The surface that this nanobody covered on its target, a DUF4440 domain-containing protein from Lactobacillus, consisted mainly of β-strands and the end of the chain. It offered leucine and tryptophan side chains, an aspartate, an asparagine and exposed backbone groups.

Target sequence: MNNITQTAEDLIRETFAKENDGMINQDLDLLKEVIAPDAILTHITGAEQSRDEWLRQIKIGRMRYKKSILQKVAITILDENHAHAIVQNLVTARIYGFTNDWLLQSDNQLEKRNGNWVITGSKASLA

Starting nanobody: DVQLQASGGGSVQAGGSLRLSCVASQNLVSNDQMGWYRQVPGSQRERVALIYQDIIKYAGSVEGRFTISRDNAKNSIYLQMNNLKPEDSAVYYCRAVLGGPYWGQGTQVTVSS

Computed backbone of the complex, before any changes:
């Protein structure tokens, strides 16, 4: 018998794997697949950025992700179409001229749309 | 490979003070996300304090009592712990991130009533 909660968690983990792949490879189409067009991304400074502005910064090279290694994922299924995820990644990146490693935590909101789990909001902090 | 050596733990009465030190084997303290974490047996490690450039953050339970600082010339970070309480008793760990993460061995802090 299939466990519906395990299936949703598997799909949500795939969403974050695709996000990491898209960031590392500068694959804007993959990022658009897994992040909703109306998503707001809040950076460690508290600055809010739309999905499309974040994608533009990646495209022009001001946000260049070299590595993003998943360290921890804690998923909470809220209902059939809504979830939260706490994700920690070890990130190597050049962000606005500064290159470093960070251990980042993100608090993510997700929705299931057309059978796929997409990120609808993300708030980053230093872990 | 980075090695971190934590020291300065011990036993004190409530209201007392301790200063923890963490020395890094490589010159990375000025540019790294570093911090102090603590763990009581059976619990997960919790962040106590972190420092990264001009960003400093504390756990709410220690804010106003603990101060994290760094000395780049000595490749070290410190945790000044004032007005210690029994609930501060734990093993304290320092952590560096660059190239890692890397953890120090713990130093025990025991606060008696």
């Amino acid at each position: 018998m299939n466990n519906i909660t395990q299936t949703a968690e598997d799909l949500i983990r795939e969403t974050f794997a695709k996000e990491n792949d898209g960031m590392i490879n500068q694959d804007l189409d993959l990022l658009k697949e897994v992040i909703a067009p109306d998503a707001i991304l809040t950076h460690i400074t508290g600055a809010e950025q739309s999905r499309d502005e974040w994608l533009r910064q990646i495209k022009i090279g001001r946000m260049r992700y070299k590595k993003s290694i998943l360290q921890k994922v804690a998923i909470t299924i809220l209902d059939e179409n809504h979830a939260h995820a706490i994700v920690q990644n070890l990130v190597t990146a050049r962000i606005y001229g500064f290159t470093n490693d960070w251990l980042l935590q993100s608090d993510n909101q997700l929705e299931k749309r057309n059978g796929n789990w997409v990120i609808t909001g993300s708030k980053a902090s230093l872990a | 490979d980075v090695q971190l050596q934590a020291s300065g733990g011990g036993s004190v009465q409530a209201g007392g003070s301790l200063r923890l030190s963490c020395v890094a084997s490589q010159n990375l303290v000025s540019n790294d996300q570093m911090g102090w974490y603590r763990q009581v047996p059976g619990s997960q490690r919790e962040r106590v304090a972190l420092i990264y450039q001009d960003i400093i953050k504390y756990a709410g339970s220690v804010e106003g009592r603990f101060t994290i600082s760094r000395d780049n010339a000595k490749n070290s970070i410190y945790l000044q712990m004032n007005n210690l309480k029994p609930e501060d008793s734990a093993v304290y760990y320092c952590r560096a991130v660059l190239g890692g993460p890397y953890w120090g061995q713990g130093t025990q802090v025991t606060v008696s009533s």

All structures were modelled, and every effect on binding was a judgement computed from the predicted interface, not a measurement. Residues are numbered sequentially along each chain, not by an antibody scheme. Mutations were always in the binder, and each variant was compared with its parent, the best design up to that point.

The first variant was L50->Y/R95->Y. Binder L50, in CDR2, had rested against target L126, while R95, in CDR3, hydrogen-bonded to the backbone of target A127. The pair was predicted to make the binder far less potent. No reliable pose emerged. Two aromatic rings may have crowded the end of the target chain, but their effects could not be separated.

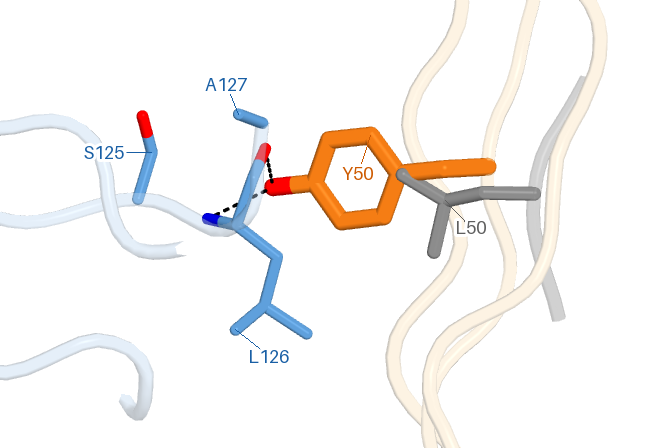
L50->Y beside target S125, L126 and A127, with the old side chain gray, the new one orange and target residues blue. Only one of the repeated predictions is pictured each time, with dashes for its possible hydrogen bonds; some don't hold up in repeat predictions, and the text doesn't count them.

In N31->D/Y52->L, the CDR1 asparagine had only grazed target N100, whereas the CDR2 tyrosine had hydrogen-bonded to target N100 and W102 and lain against W102 and L126. For this binder, the changes greatly hindered predicted binding and left the pose uncertain. Losing the tyrosine hydroxyl was one possible cause; placing an acid near target D101 was another.

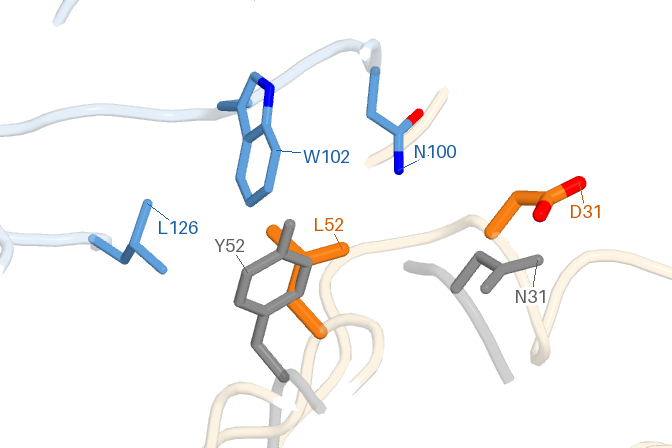
N31->D/Y52->L with target N100, W102 and L126.

D32->N/L50->V altered a CDR1 aspartate with no lasting contact and the leucine on target L126. This variant was computed to bind far more strongly, and it became the parent. V50 still touched L126, N32 hydrogen-bonded to target D101, and binder N31 and Q33 paired their backbones with that of D101. Binder Y52 lost its bond to target W102, and binder L98 its contact with D101. Removing a negative charge plausibly let CDR1 approach the target aspartate, although the smaller valine may also have contributed.

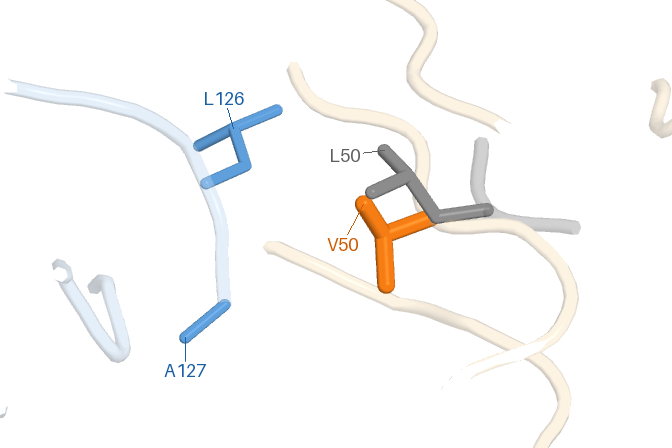
L50->V with target L126 and A127.

Q33->M/I55->P came next. In CDR1, Q33 had touched target W102 and L126 and hydrogen-bonded to the backbones of D101, L103 and A127; in CDR2, I55 had leaned on target I44, T45 and L126. The prediction flagged this variant as probably far looser, with no dependable pose. Methionine lacks glutamine's hydrogen-bonding amide, and proline could have distorted CDR2.

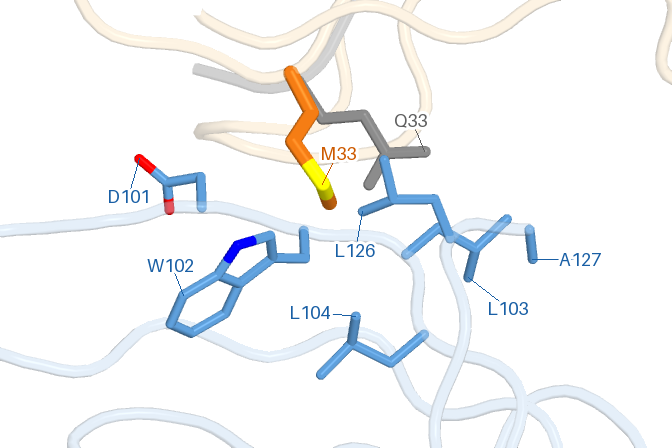
Q33->M, laid onto the parent's pose, with target D101, W102, L103, L126 and A127.

I51->V/G99->T changed a CDR2 residue that scarcely reached target L126 and a CDR3 glycine whose backbone hydrogen-bonded to target K67 and D101. The model suggested a far less potent binder. V51 remained peripheral, but T99 merely brushed target K67, L90 and D101, and binder N31 and N32 lost their hold. A side chain at position 99 probably obstructed the close approach that glycine allowed.

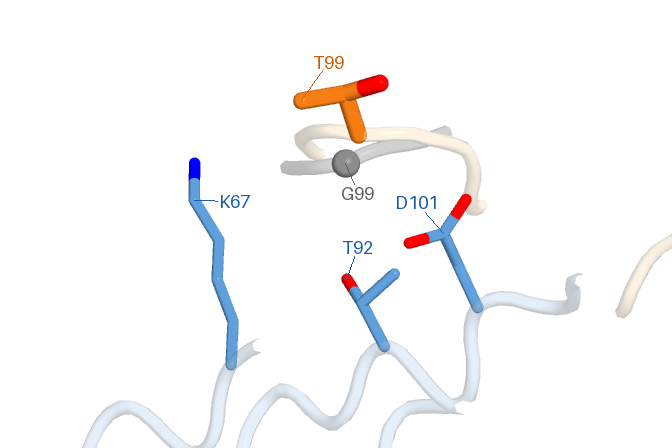
G99->T with target K67, T92 and D101.

Both mutations of R95->S/G100->R lay in CDR3. R95 had rested on target L103 as well as bonding to A127, and G100 had just skimmed target L90. For this binder, the pair was roughly neutral in predicted binding, and the parent was retained. S95 made no persistent contact, R100 stayed marginal, and the N31 and N32 contacts disappeared, while binder R47 gained one with target A127. The contacts did not explain why so much loss was tolerated.

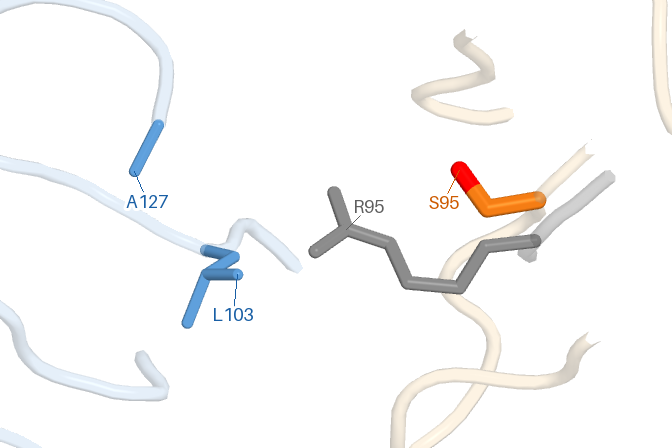
R95->S with target L103 and A127.

V97->I/G99->A enlarged the CDR3 valine on target D101 and W102, and the glycine bonded to target K67 and D101. Modelled binding was weaker than the parent's. I97 additionally reached target L103, but A99 lost the backbone hydrogen bonds, and binder N31 and N32 again let go. As with threonine, this suggested that position 99 had little room, even for a methyl group.

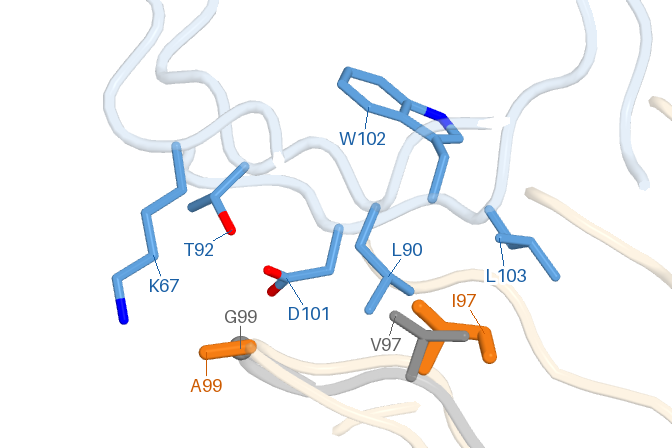
V97->I/G99->A with target K67, D101, W102 and L103.

Q33->R/R95->V replaced two residues that had each contacted target L103 and the backbone of A127. It was flagged as probably far looser in the prediction, and no credible pose was found. Since position 95 had accepted serine in another pairing, suspicion fell on the loss of Q33, although valine's part remained unknown.

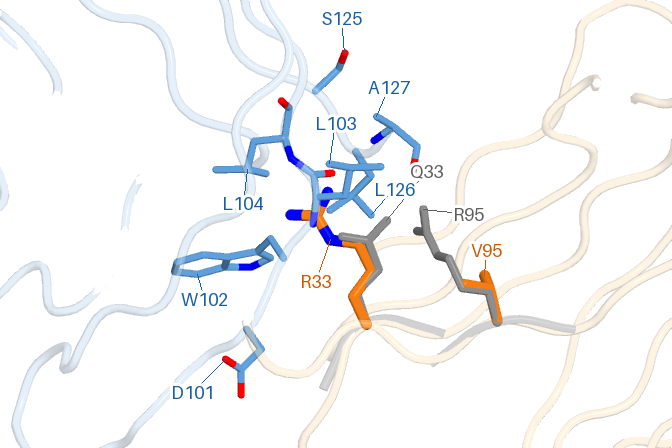
Q33->R/R95->V, laid onto the parent's pose, with target D101, W102, L103, L126 and A127.

In Y52->L/P101->L, the binder's tyrosine had bonded to target N100 and touched I44, W102 and L126, and its CDR3 proline had sat against target L90. The pair was expected to render the binder more potent, and both were carried forward. L52 kept to target W102 and L126, while binder L101 spanned target L90 and L103, plausibly burying more nonpolar surface. Binder Q53 now bonded to target N100, N31 shifted to target F98, and N32 to the backbone of target D101. Leucine was thus acceptable at 52, which pointed to N31->D or the earlier background as the trouble in the second variant.

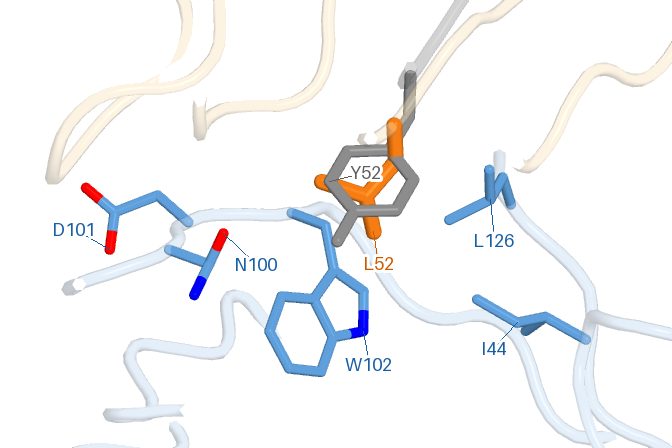
Y52->L with target I44, N100, W102 and L126.

I55->V/K57->E concerned CDR2, where I55 had touched target I44 and T45, and K57 had hydrogen-bonded to the backbone of I44. For this binder, the combination hindered predicted binding. V55 touched target I44 and L126, and E57 moved onto S125 and L126, bonding to the latter's backbone. CDR1, however, lost its links to target F98 and D101, so a small shift of the whole binder may have outweighed the new contacts.

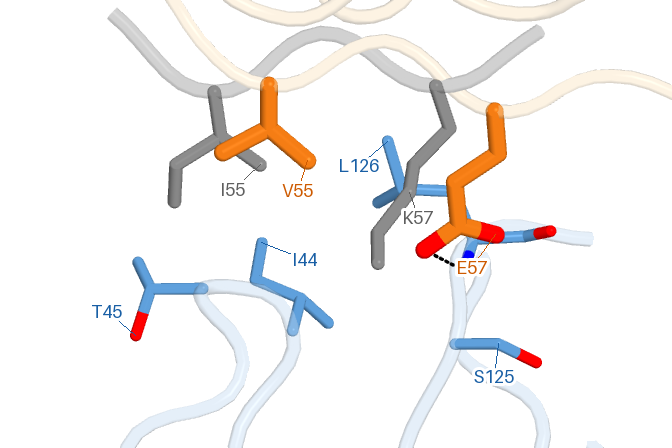
I55->V/K57->E with target I44, T45, S125 and L126.

V29->T/K57->E paired the same replacement of the lysine bonded to target I44 with a change at a CDR1 valine that had no stable contact. This variant was computed to bind more strongly and became the parent. E57 settled on target S125 and L126 as before, and T29 stayed off the target. Binder N31 returned from target F98 to N100 and the D101 backbone, and N32 regained its earlier bond to D101. Since E57 behaved alike in both variants, the difference presumably lay in keeping I55, in an indirect effect of T29, or in both.

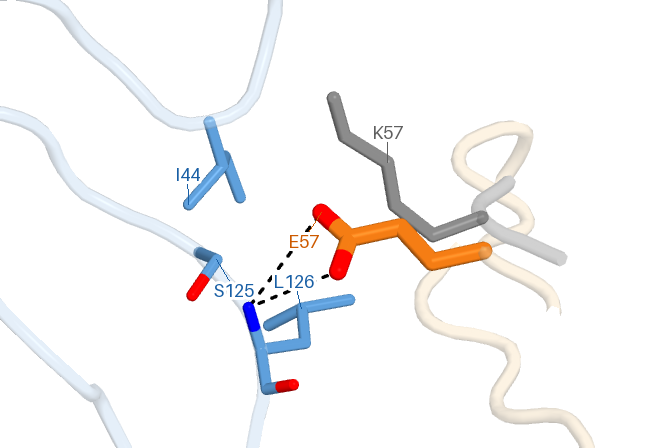
K57->E with target I44, S125 and L126.

L52->F/G100->S altered the leucine on target W102 and L126 and the glycine at the edge of target L90. The model flagged it as probably indistinguishable from the parent, which was kept. F52 extended to target I44 and N100, and S100 remained marginal. The site seemed to accommodate a ring without rewarding the extra bulk.

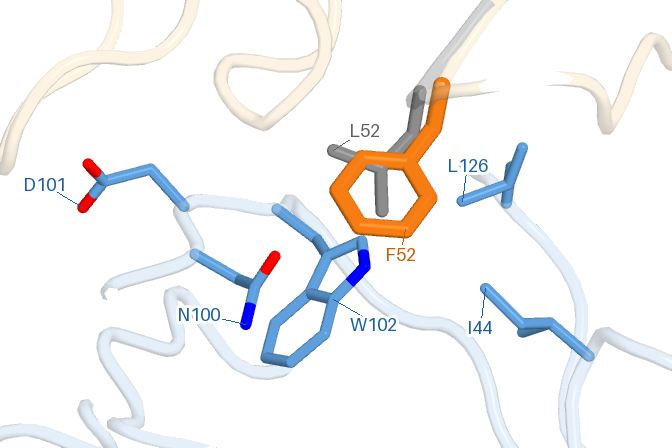
L52->F with target I44, N100, W102 and L126.

L52->I/L101->V put β-branched residues in place of two binder leucines, one on target W102 and L126, the other on target L90 and L103. The pair was predicted to leave the binder far less potent. I52 kept its partners and added target N100, but V101 lost L103 and hardly reached L90, and binder Q33 slipped off target L126. Valine was probably too short, though branching at 52 may also have disturbed the fit.

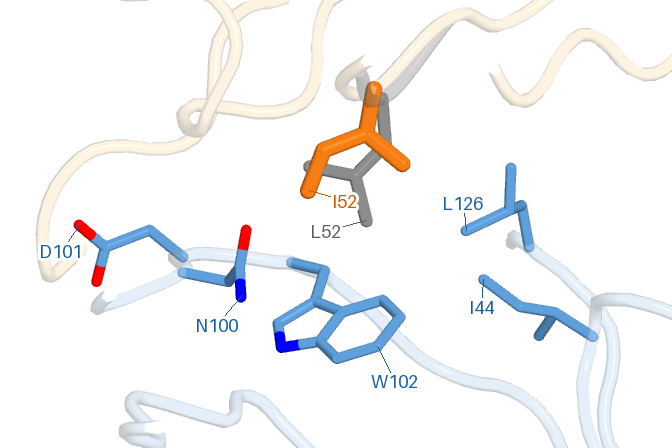
L52->I with target N100, W102 and L126.

R95->Y/G99->I removed the arginine on target L103 and A127 and the glycine bonded to target K67 and D101. For this binder, the changes severely hindered predicted binding, and the pose could not be established. This agreed with the earlier signs of crowding at 99, although tyrosine at 95 had also appeared in a variant without a reliable pose.

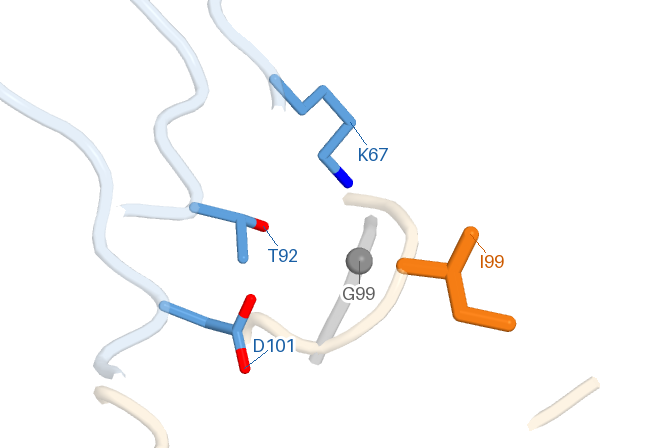
G99->I with target K67, T92 and D101.

E57->K/R95->M restored lysine in place of the glutamate on target S125 and L126 and replaced the arginine on target L103 and A127. Computed binding was far weaker than the parent's. K57 found no regular partner, M95 kept L103 but not the bond to A127, and binder N31 and N32 lost their bonds to target D101. Giving up two hydrogen-bonding groups at the end of the target chain was a likely cause.

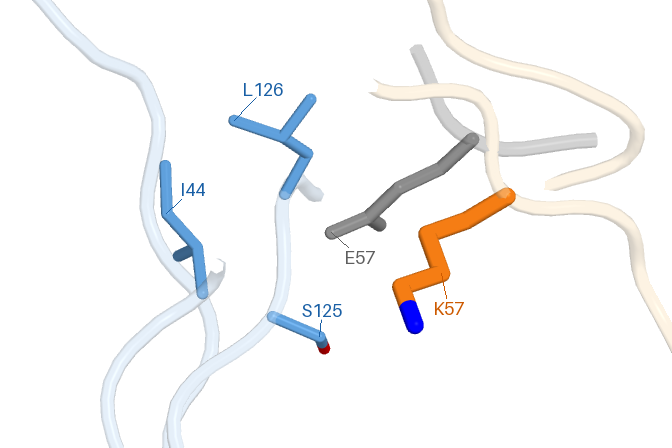
E57->K with target I44, S125 and L126.

N32->R/L101->I changed the asparagine bonded to target D101 and the leucine spanning target L90 and L103. It was flagged as probably about equal in predicted affinity, and the parent stood. R32 formed a salt bridge with D101 and bonded to the backbone of target T99, while I101 touched only target L103. A gain and a loss may have cancelled, or both may have been small.

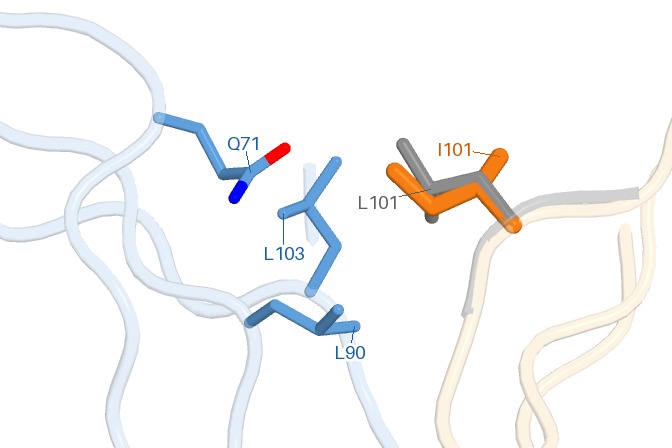
L101->I with target Q71, L90 and L103.

The best design overall carried V29->T/D32->N/L50->V/Y52->L/K57->E/P101->L. Its modelled interface was confident, and it was predicted to bind far better than the starting nanobody.

Final sequence: DVQLQASGGGSVQAGGSLRLSCVASQNLTSNNQMGWYRQVPGSQRERVAVILQDIIEYAGSVEGRFTISRDNAKNSIYLQMNNLKPEDSAVYYCRAVLGGLYWGQGTQVTVSS

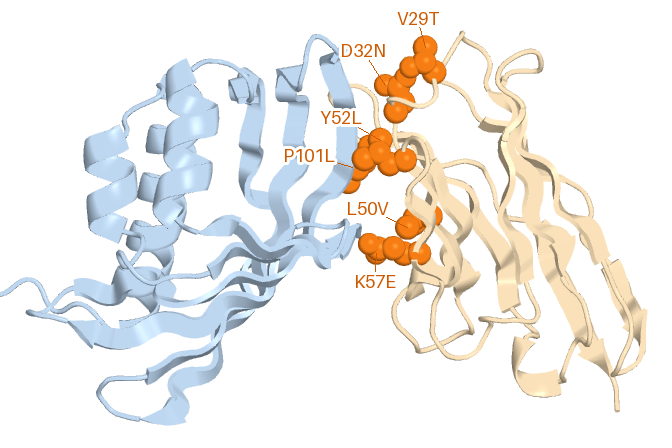
The final complex, with the target pale blue, the binder pale orange and side chains that differ from the start as orange spheres.

Around target N100 and D101, the predictions favored close polar contact: asparagine at binder position 31, asparagine or arginine at 32, glutamine at 53 and glycine at 99. At the end of the target chain, they favored hydrogen bonds to the backbone from binder Q33, framework Y37 and R47, E57 and R95, although R95 was dispensable in one pairing. The target's nonpolar patches suited valine at binder position 50, leucine or phenylalanine at 52 and isoleucine at 55 around W102, L126 and I44, with valine at 97 on W102 and leucine at 101 bridging L90 and L103.

The predictions argued against acidic residues at binder positions 31 and 32, any side chain at 99, replacement of Q33, tyrosine at 50 or 95, and shorter side chains at 55 or 101. Because every variant carried a pair of mutations, these preferences remained inferences, best supported where they recurred with different partners.